Biochemist: The target is ferrous iron transport protein A from Chloroflexota: MMTGQTTLDQLQPGVKARVISLANTGTERRRFMDLGILPGARIEVELQNPLGDPTAYRIRGAVIALRREQANQIAITMEEETERQ

The starting nanobody, numbered sequentially rather than by an antibody scheme, is: QLQLVESGGGLVQAGGSMRLSCAASGSVSNDFTGWHRQAPGKQRELVAAIHDGKKKYDDSVKGRFTISRDNTKNTVYLQMNSLKVEDTAVYYCARTVIDGYVGTLYWGQGTQVTVSS

Structural biologist: All structures and binding changes here are predictions, not measurements.

Biochemist: Assume H51N and Y101H are introduced. In the binder, CDR2's His51 grazes target Leu51, and CDR3's Tyr101 rests against target Glu28 and Gln70. Is binding predicted to drop?

Structural biologist: No, it's predicted to rise, and both mutations carry forward. Asn51 meets target Leu51 and hydrogen-bonds to the Asp53 backbone, while His101 keeps its neighbours and adds a hydrogen bond to Glu28. Either bond could help.

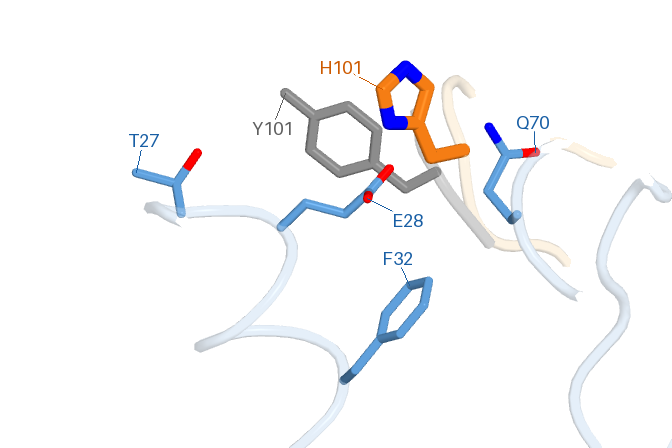
Y101H beside target Glu28 and Gln70, with the old side chain gray, the new one orange and target residues blue. Only one of the repeated predictions is pictured each time, with dashes for its possible hydrogen bonds; the text goes by what most predictions agree on, which may be fewer bonds.

Biochemist: If we make N51L and G103I, changing that asparagine and a CDR3 glycine whose backbone hydrogen-bonds to that of target Ala65, do we lose affinity?

Structural biologist: Yes, predicted affinity falls sharply. No reliable binding arrangement emerges, so neither mutation can be singled out.

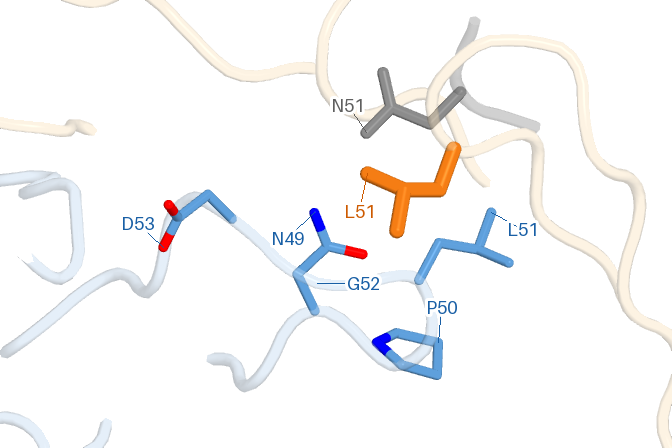
N51L overlaid on the earlier pose, near target Leu51 and Asp53.

Biochemist: Binder Val102 nestles among target Arg31, Phe32, Leu35 and Leu66. Tell me if V102F compromises binding.

Structural biologist: Yes, predicted binding is compromised. The ring touches target Leu35 and Ile64 but loses the other partners, suggesting it is too large to sit where valine does.

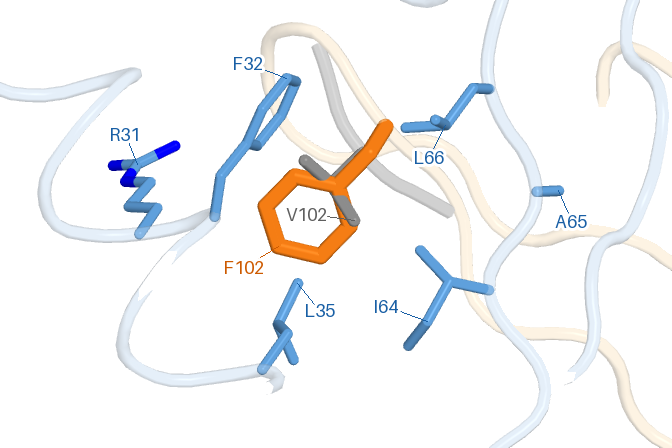
V102F among target Arg31, Phe32, Leu35 and Ile64.

Biochemist: Asn51 bonds to the target's backbone, and binder Thr96 touches target Pro54. With N51S and T96Q, does the binder hold on any differently?

Structural biologist: Yes, it's predicted to lose much of its hold. Without a trustworthy complex, the cause stays open.

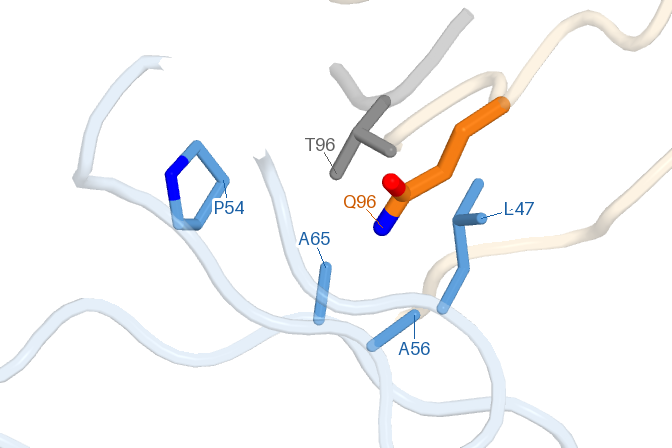
T96Q near target Pro54 and Ala65.

Biochemist: Assume K56F and H101Y are introduced. Binder Lys56 lies against target Pro50, and His101 against target Glu28 and Gln70. Is binding predicted to drop?

Structural biologist: No, it's predicted to rise, making this the best design so far. Phe56 covers target Pro50 and Leu51, while the restored Tyr101 touches Glu28 without the hydrogen bond. An aromatic ring plausibly suits that nonpolar Pro50 and Leu51 patch, though the two effects aren't separated.

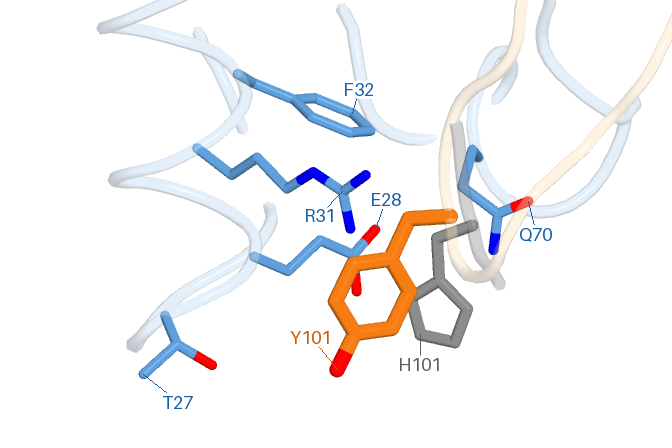
H101Y beside target Glu28 and Gln70.

Biochemist: If we make G103V alone, at the backbone pairing with target Ala65, do we lose affinity?

Structural biologist: Yes, computed affinity plunges, with no convincing pose. Such a close approach between backbones probably leaves no room for a side chain.

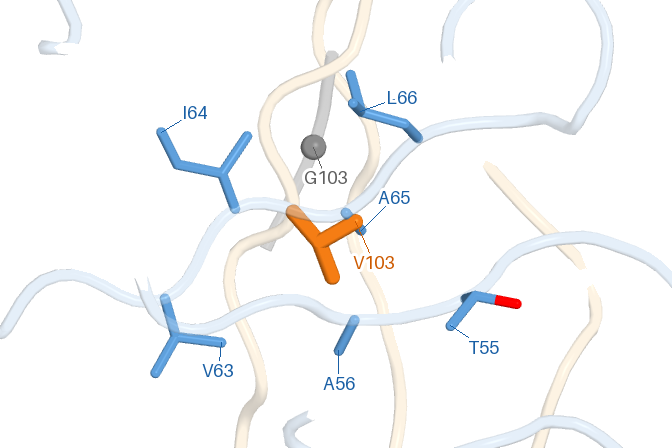
G103V overlaid on the earlier pose, near target Ile64 and Ala65.

Biochemist: Tell me if N51K with G103V compromises binding. The original residues bond to the target's backbone at Asp53 and Ala65.

Structural biologist: It does, severely, in the prediction, and the binder has no dependable placement. G103V is damaging by itself, so we learn little about lysine.

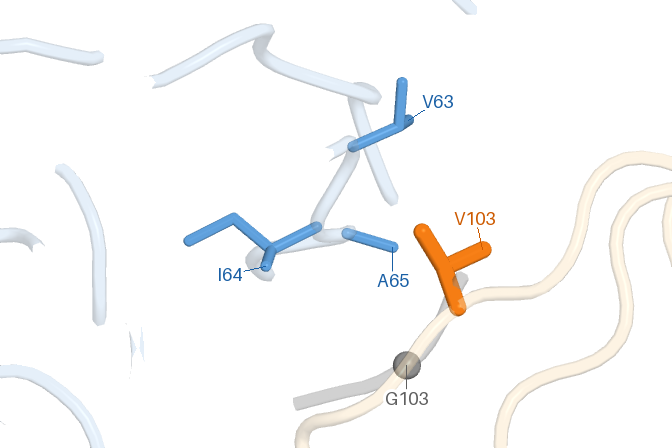
G103V beside target Val63, Ile64 and Ala65.

Biochemist: Binder Thr104 hydrogen-bonds to the backbone of target Val63, and binder Leu105 sits on target Leu47, Ala56 and Val63. If we swap in T104P and L105A, does the hold change?

Structural biologist: Yes, the modelled hold is far weaker, with no credible complex. Proline may distort the loop, alanine may leave the hydrophobic patch uncovered, or both.

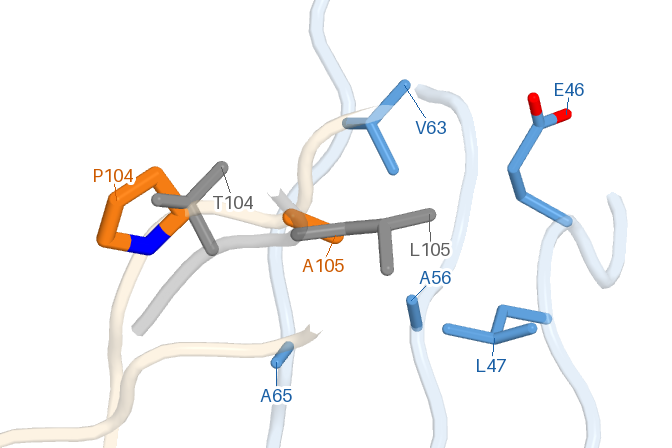
L105A and T104P near target Leu47, Ala56 and Val63.

Biochemist: Assume T104D replaces that same hydrogen-bonding threonine. Is binding predicted to drop?

Structural biologist: No, it's predicted to stay about level, and threonine remains. Aspartate only skims target Val63 and Ala65, so the hydrogen bond seems dispensable.

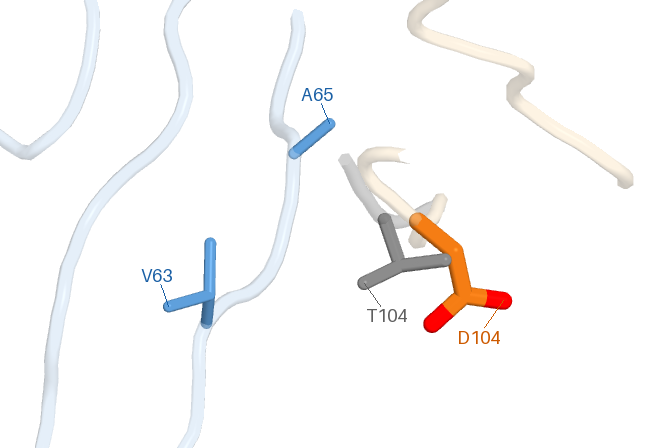
T104D beside target Val63 and Ala65.

Biochemist: Binder Lys54 just brushes target Leu51. If we make K54Y, do we lose affinity?

Structural biologist: No, predicted affinity is roughly kept, though the mutation isn't carried forward. The binder sits differently, with Tyr54 against target Arg30 and Met33 and hydrogen-bonded to Met33 and Asp34. Those contacts belong to another pose, so they aren't simple additions to the interface.

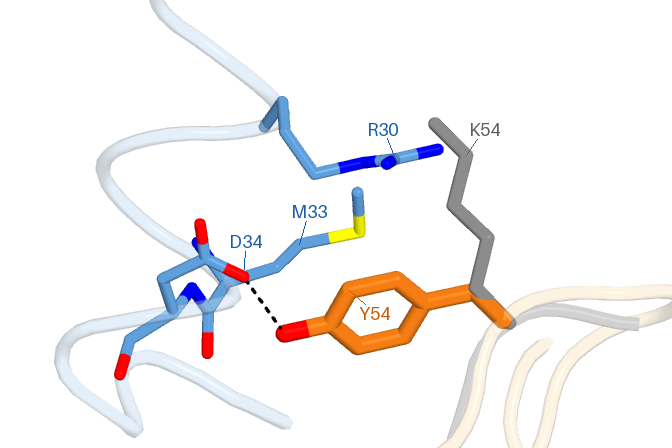
K54Y near target Arg30, Met33 and Asp34, with the old binder overlaid on the new pose.

Biochemist: Tell me if T96I, where threonine meets target Pro54, compromises binding.

Structural biologist: It doesn't; it strengthens predicted binding and joins the best design so far. Ile96 reaches target Ala65 as well as Pro54, probably a better match for that nonpolar surface. Elsewhere, binder Asp31 gains a salt bridge to target Arg67, while binder Gly100 and Thr104 lose their hydrogen bonds to target Arg67 and Val63.

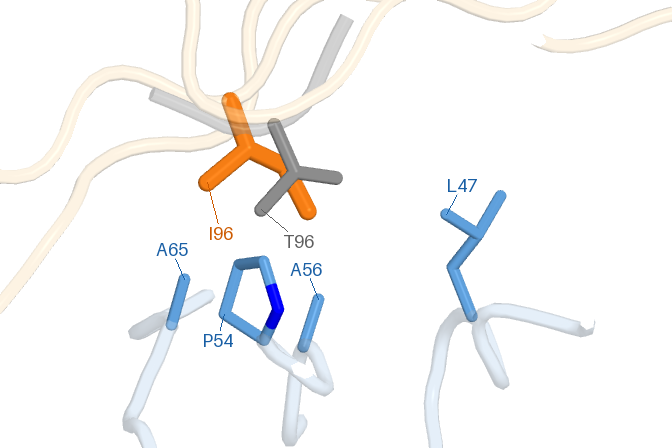
T96I beside target Pro54 and Ala65.

Biochemist: Binder Lys55 hardly reaches target Leu51, and Gly103 pairs with target Ala65. Does the variant with K55L and G103V hold on any differently?

Structural biologist: Yes, it's expected to hold far less well, and no clear pose appears. Valine at 103 could account for that, masking any effect of Leu55.

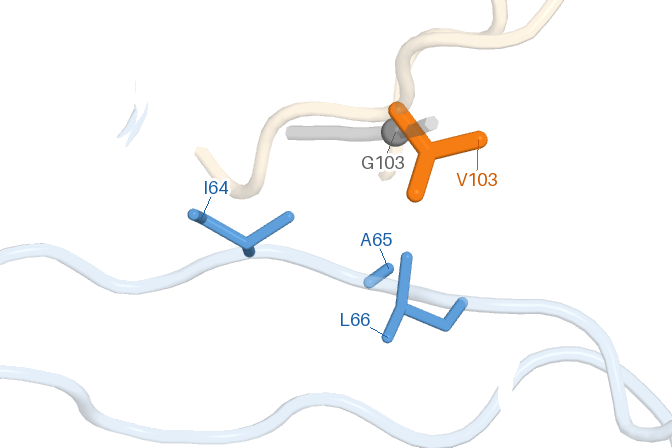
G103V near target Ile64, Ala65 and Leu66.

Biochemist: Assume I50V and I96Y are introduced. Binder Ile50 grazes target Leu51, and Ile96 spans target Pro54 and Ala65. Is binding predicted to drop?

Structural biologist: Yes, it's predicted to drop steeply. Val50 still grazes Leu51. Tyr96 adds contact with target Ala56 and a hydrogen bond to the Leu47 backbone, but binder Phe32 and Ile98 lose contacts. The ring may push them away, though I50V could contribute.

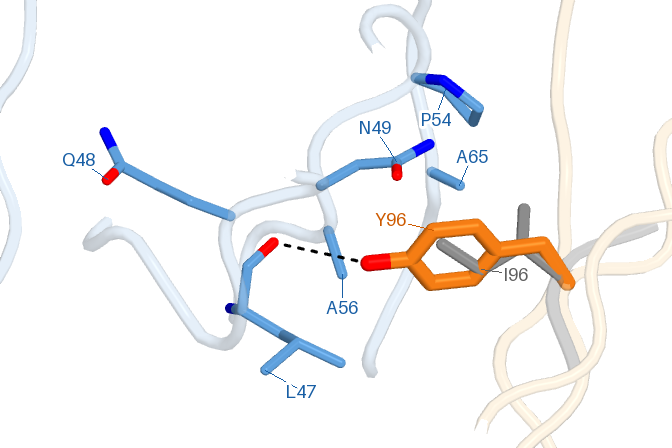
I96Y among target Leu47, Pro54, Ala56 and Ala65.

Biochemist: If we make G103S, putting a small side chain opposite target Ala65, do we lose affinity?

Structural biologist: Yes, predicted affinity falls a long way, leaving no reliable pose. Even serine may be too large, or the loop may need a backbone shape that favors glycine.

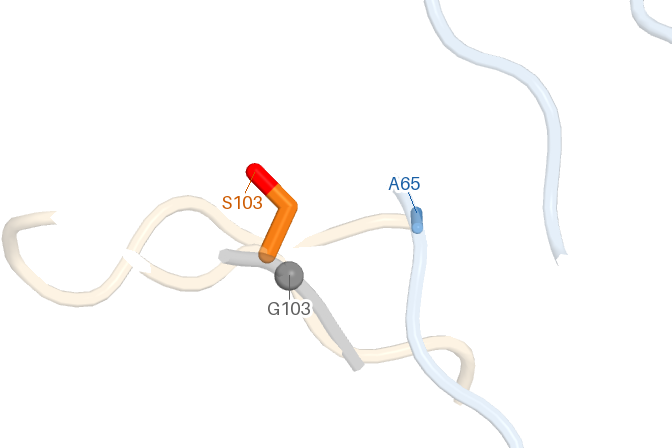
G103S beside target Ala65.

Biochemist: Tell me if Y101L with L105D compromises binding. Tyr101 now touches target Glu28, Phe32 and Gln70, and Leu105 covers target Leu47, Ala56 and Val63.

Structural biologist: Yes, modelled binding suffers badly, and the arrangement is uncertain. Burying aspartate's charge on a hydrophobic patch is probably costly, but losing the tyrosine may matter too.

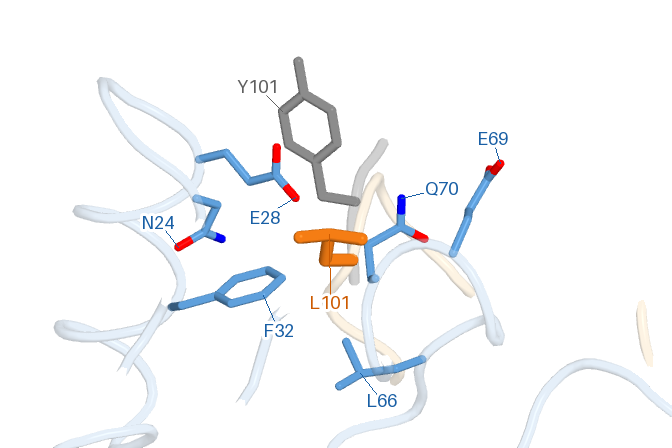
Y101L overlaid on the earlier pose, near target Glu28, Phe32 and Gln70.

Biochemist: If we swap in I96F alone, over target Pro54 and Ala65, does the binder hold on differently?

Structural biologist: Yes, its predicted grip is much weaker. Phe96 touches target Leu47, Pro54, Thr55 and Ala56 but leaves Ala65, and binder Phe32 loses Leu47. As with tyrosine, the ring seems to gain contacts at a neighbour's expense.

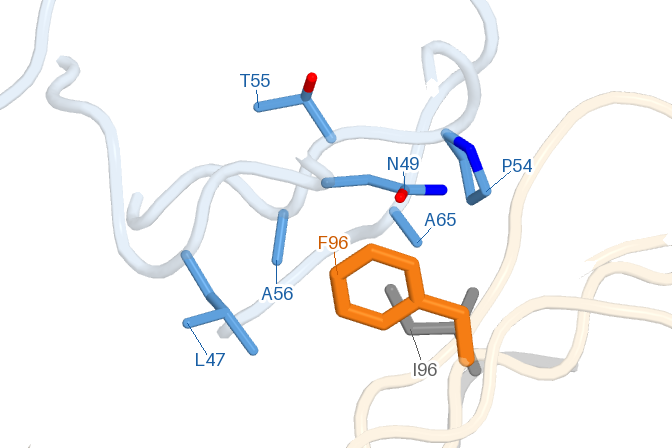
I96F among target Leu47, Pro54, Thr55 and Ala56.

Biochemist: Assume T104D is introduced with Ile96 present, where Thr104 only skims target Ala65. Is binding predicted to drop?

Structural biologist: No, it's predicted to rise, and the mutation is kept. Asp104 scarcely meets target Val63 and Ala65, so its own contacts don't explain the gain. Binder Gly100 regains its backbone hydrogen bond to target Arg67, hinting at an effect on loop shape. A mutation that is neutral in one background can help in another.

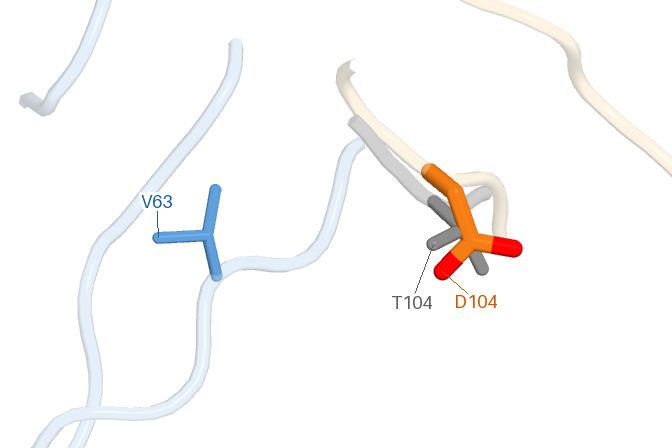
T104D beside target Val63.

Biochemist: The binder's Phe32, in CDR1, rests on target Leu47 and Asn49, while Asp104 makes only glancing contact. If we make F32M and D104L, do we lose affinity?

Structural biologist: Yes, computed affinity falls heavily. Met32 keeps only Asn49, and Leu104 remains peripheral. Binder Asp99 gains a salt bridge to target Arg31, but binder Asp31 loses its bridge to target Arg67. Either mutation could drive this rearrangement.

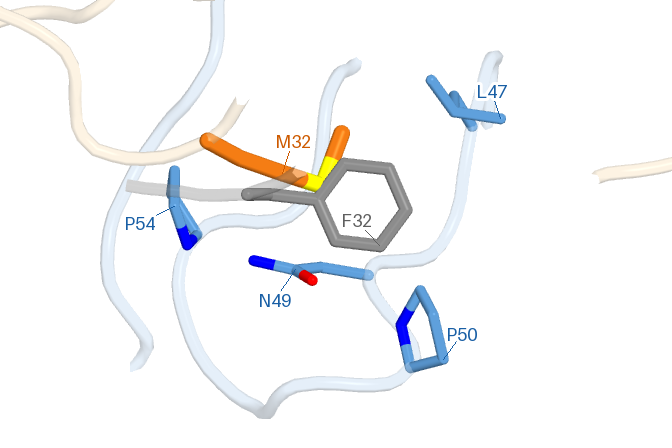
F32M near target Leu47 and Asn49.

Biochemist: Which design comes out best overall?

Structural biologist: The one carrying H51N, K56F, T96I and T104D, predicted to bind far better than the start, with a confidently modelled interface: QLQLVESGGGLVQAGGSMRLSCAASGSVSNDFTGWHRQAPGKQRELVAAINDGKKFYDDSVKGRFTISRDNTKNTVYLQMNSLKVEDTAVYYCARIVIDGYVGDLYWGQGTQVTVSS

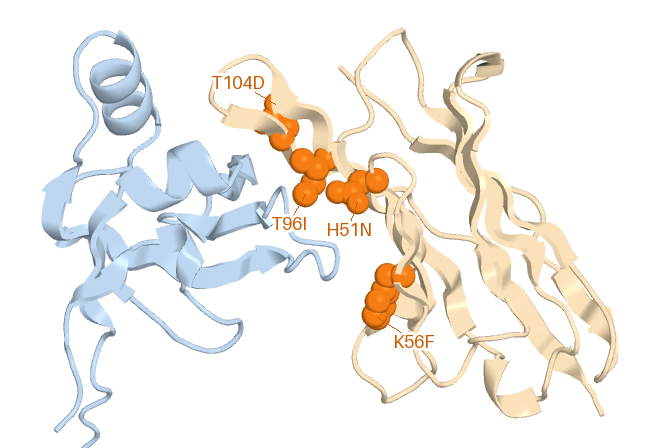
The final complex, with the target pale blue, the binder pale orange and side chains that differ from the start as orange spheres.

Biochemist: What does this target want from a binder?

Structural biologist: The predictions favor a closely fitted CDR3. That means Gly103 pairing with the backbone of target Ala65, surrounded by aliphatic side chains: Ile96 on target Pro54 and Ala65, Val102 on target Phe32 and Leu35, and Leu105 on target Leu47, Ala56 and Val63. Alongside Ile96, they also favor aspartate at 104.

Outside CDR3, the favored design has Asn51 bonding to the backbone of target Asp53, Phe56 covering target Pro50 and Leu51, and binder Phe32 on target Leu47, though none of these is varied alone. Binder Asp31 and Gly100 engage target Arg67.

The predictions argue against replacing Gly103 or putting aromatic rings at 96 or 102. Less certainly, since those mutations come in pairs, they discourage shrinking Leu105 or giving it a charge.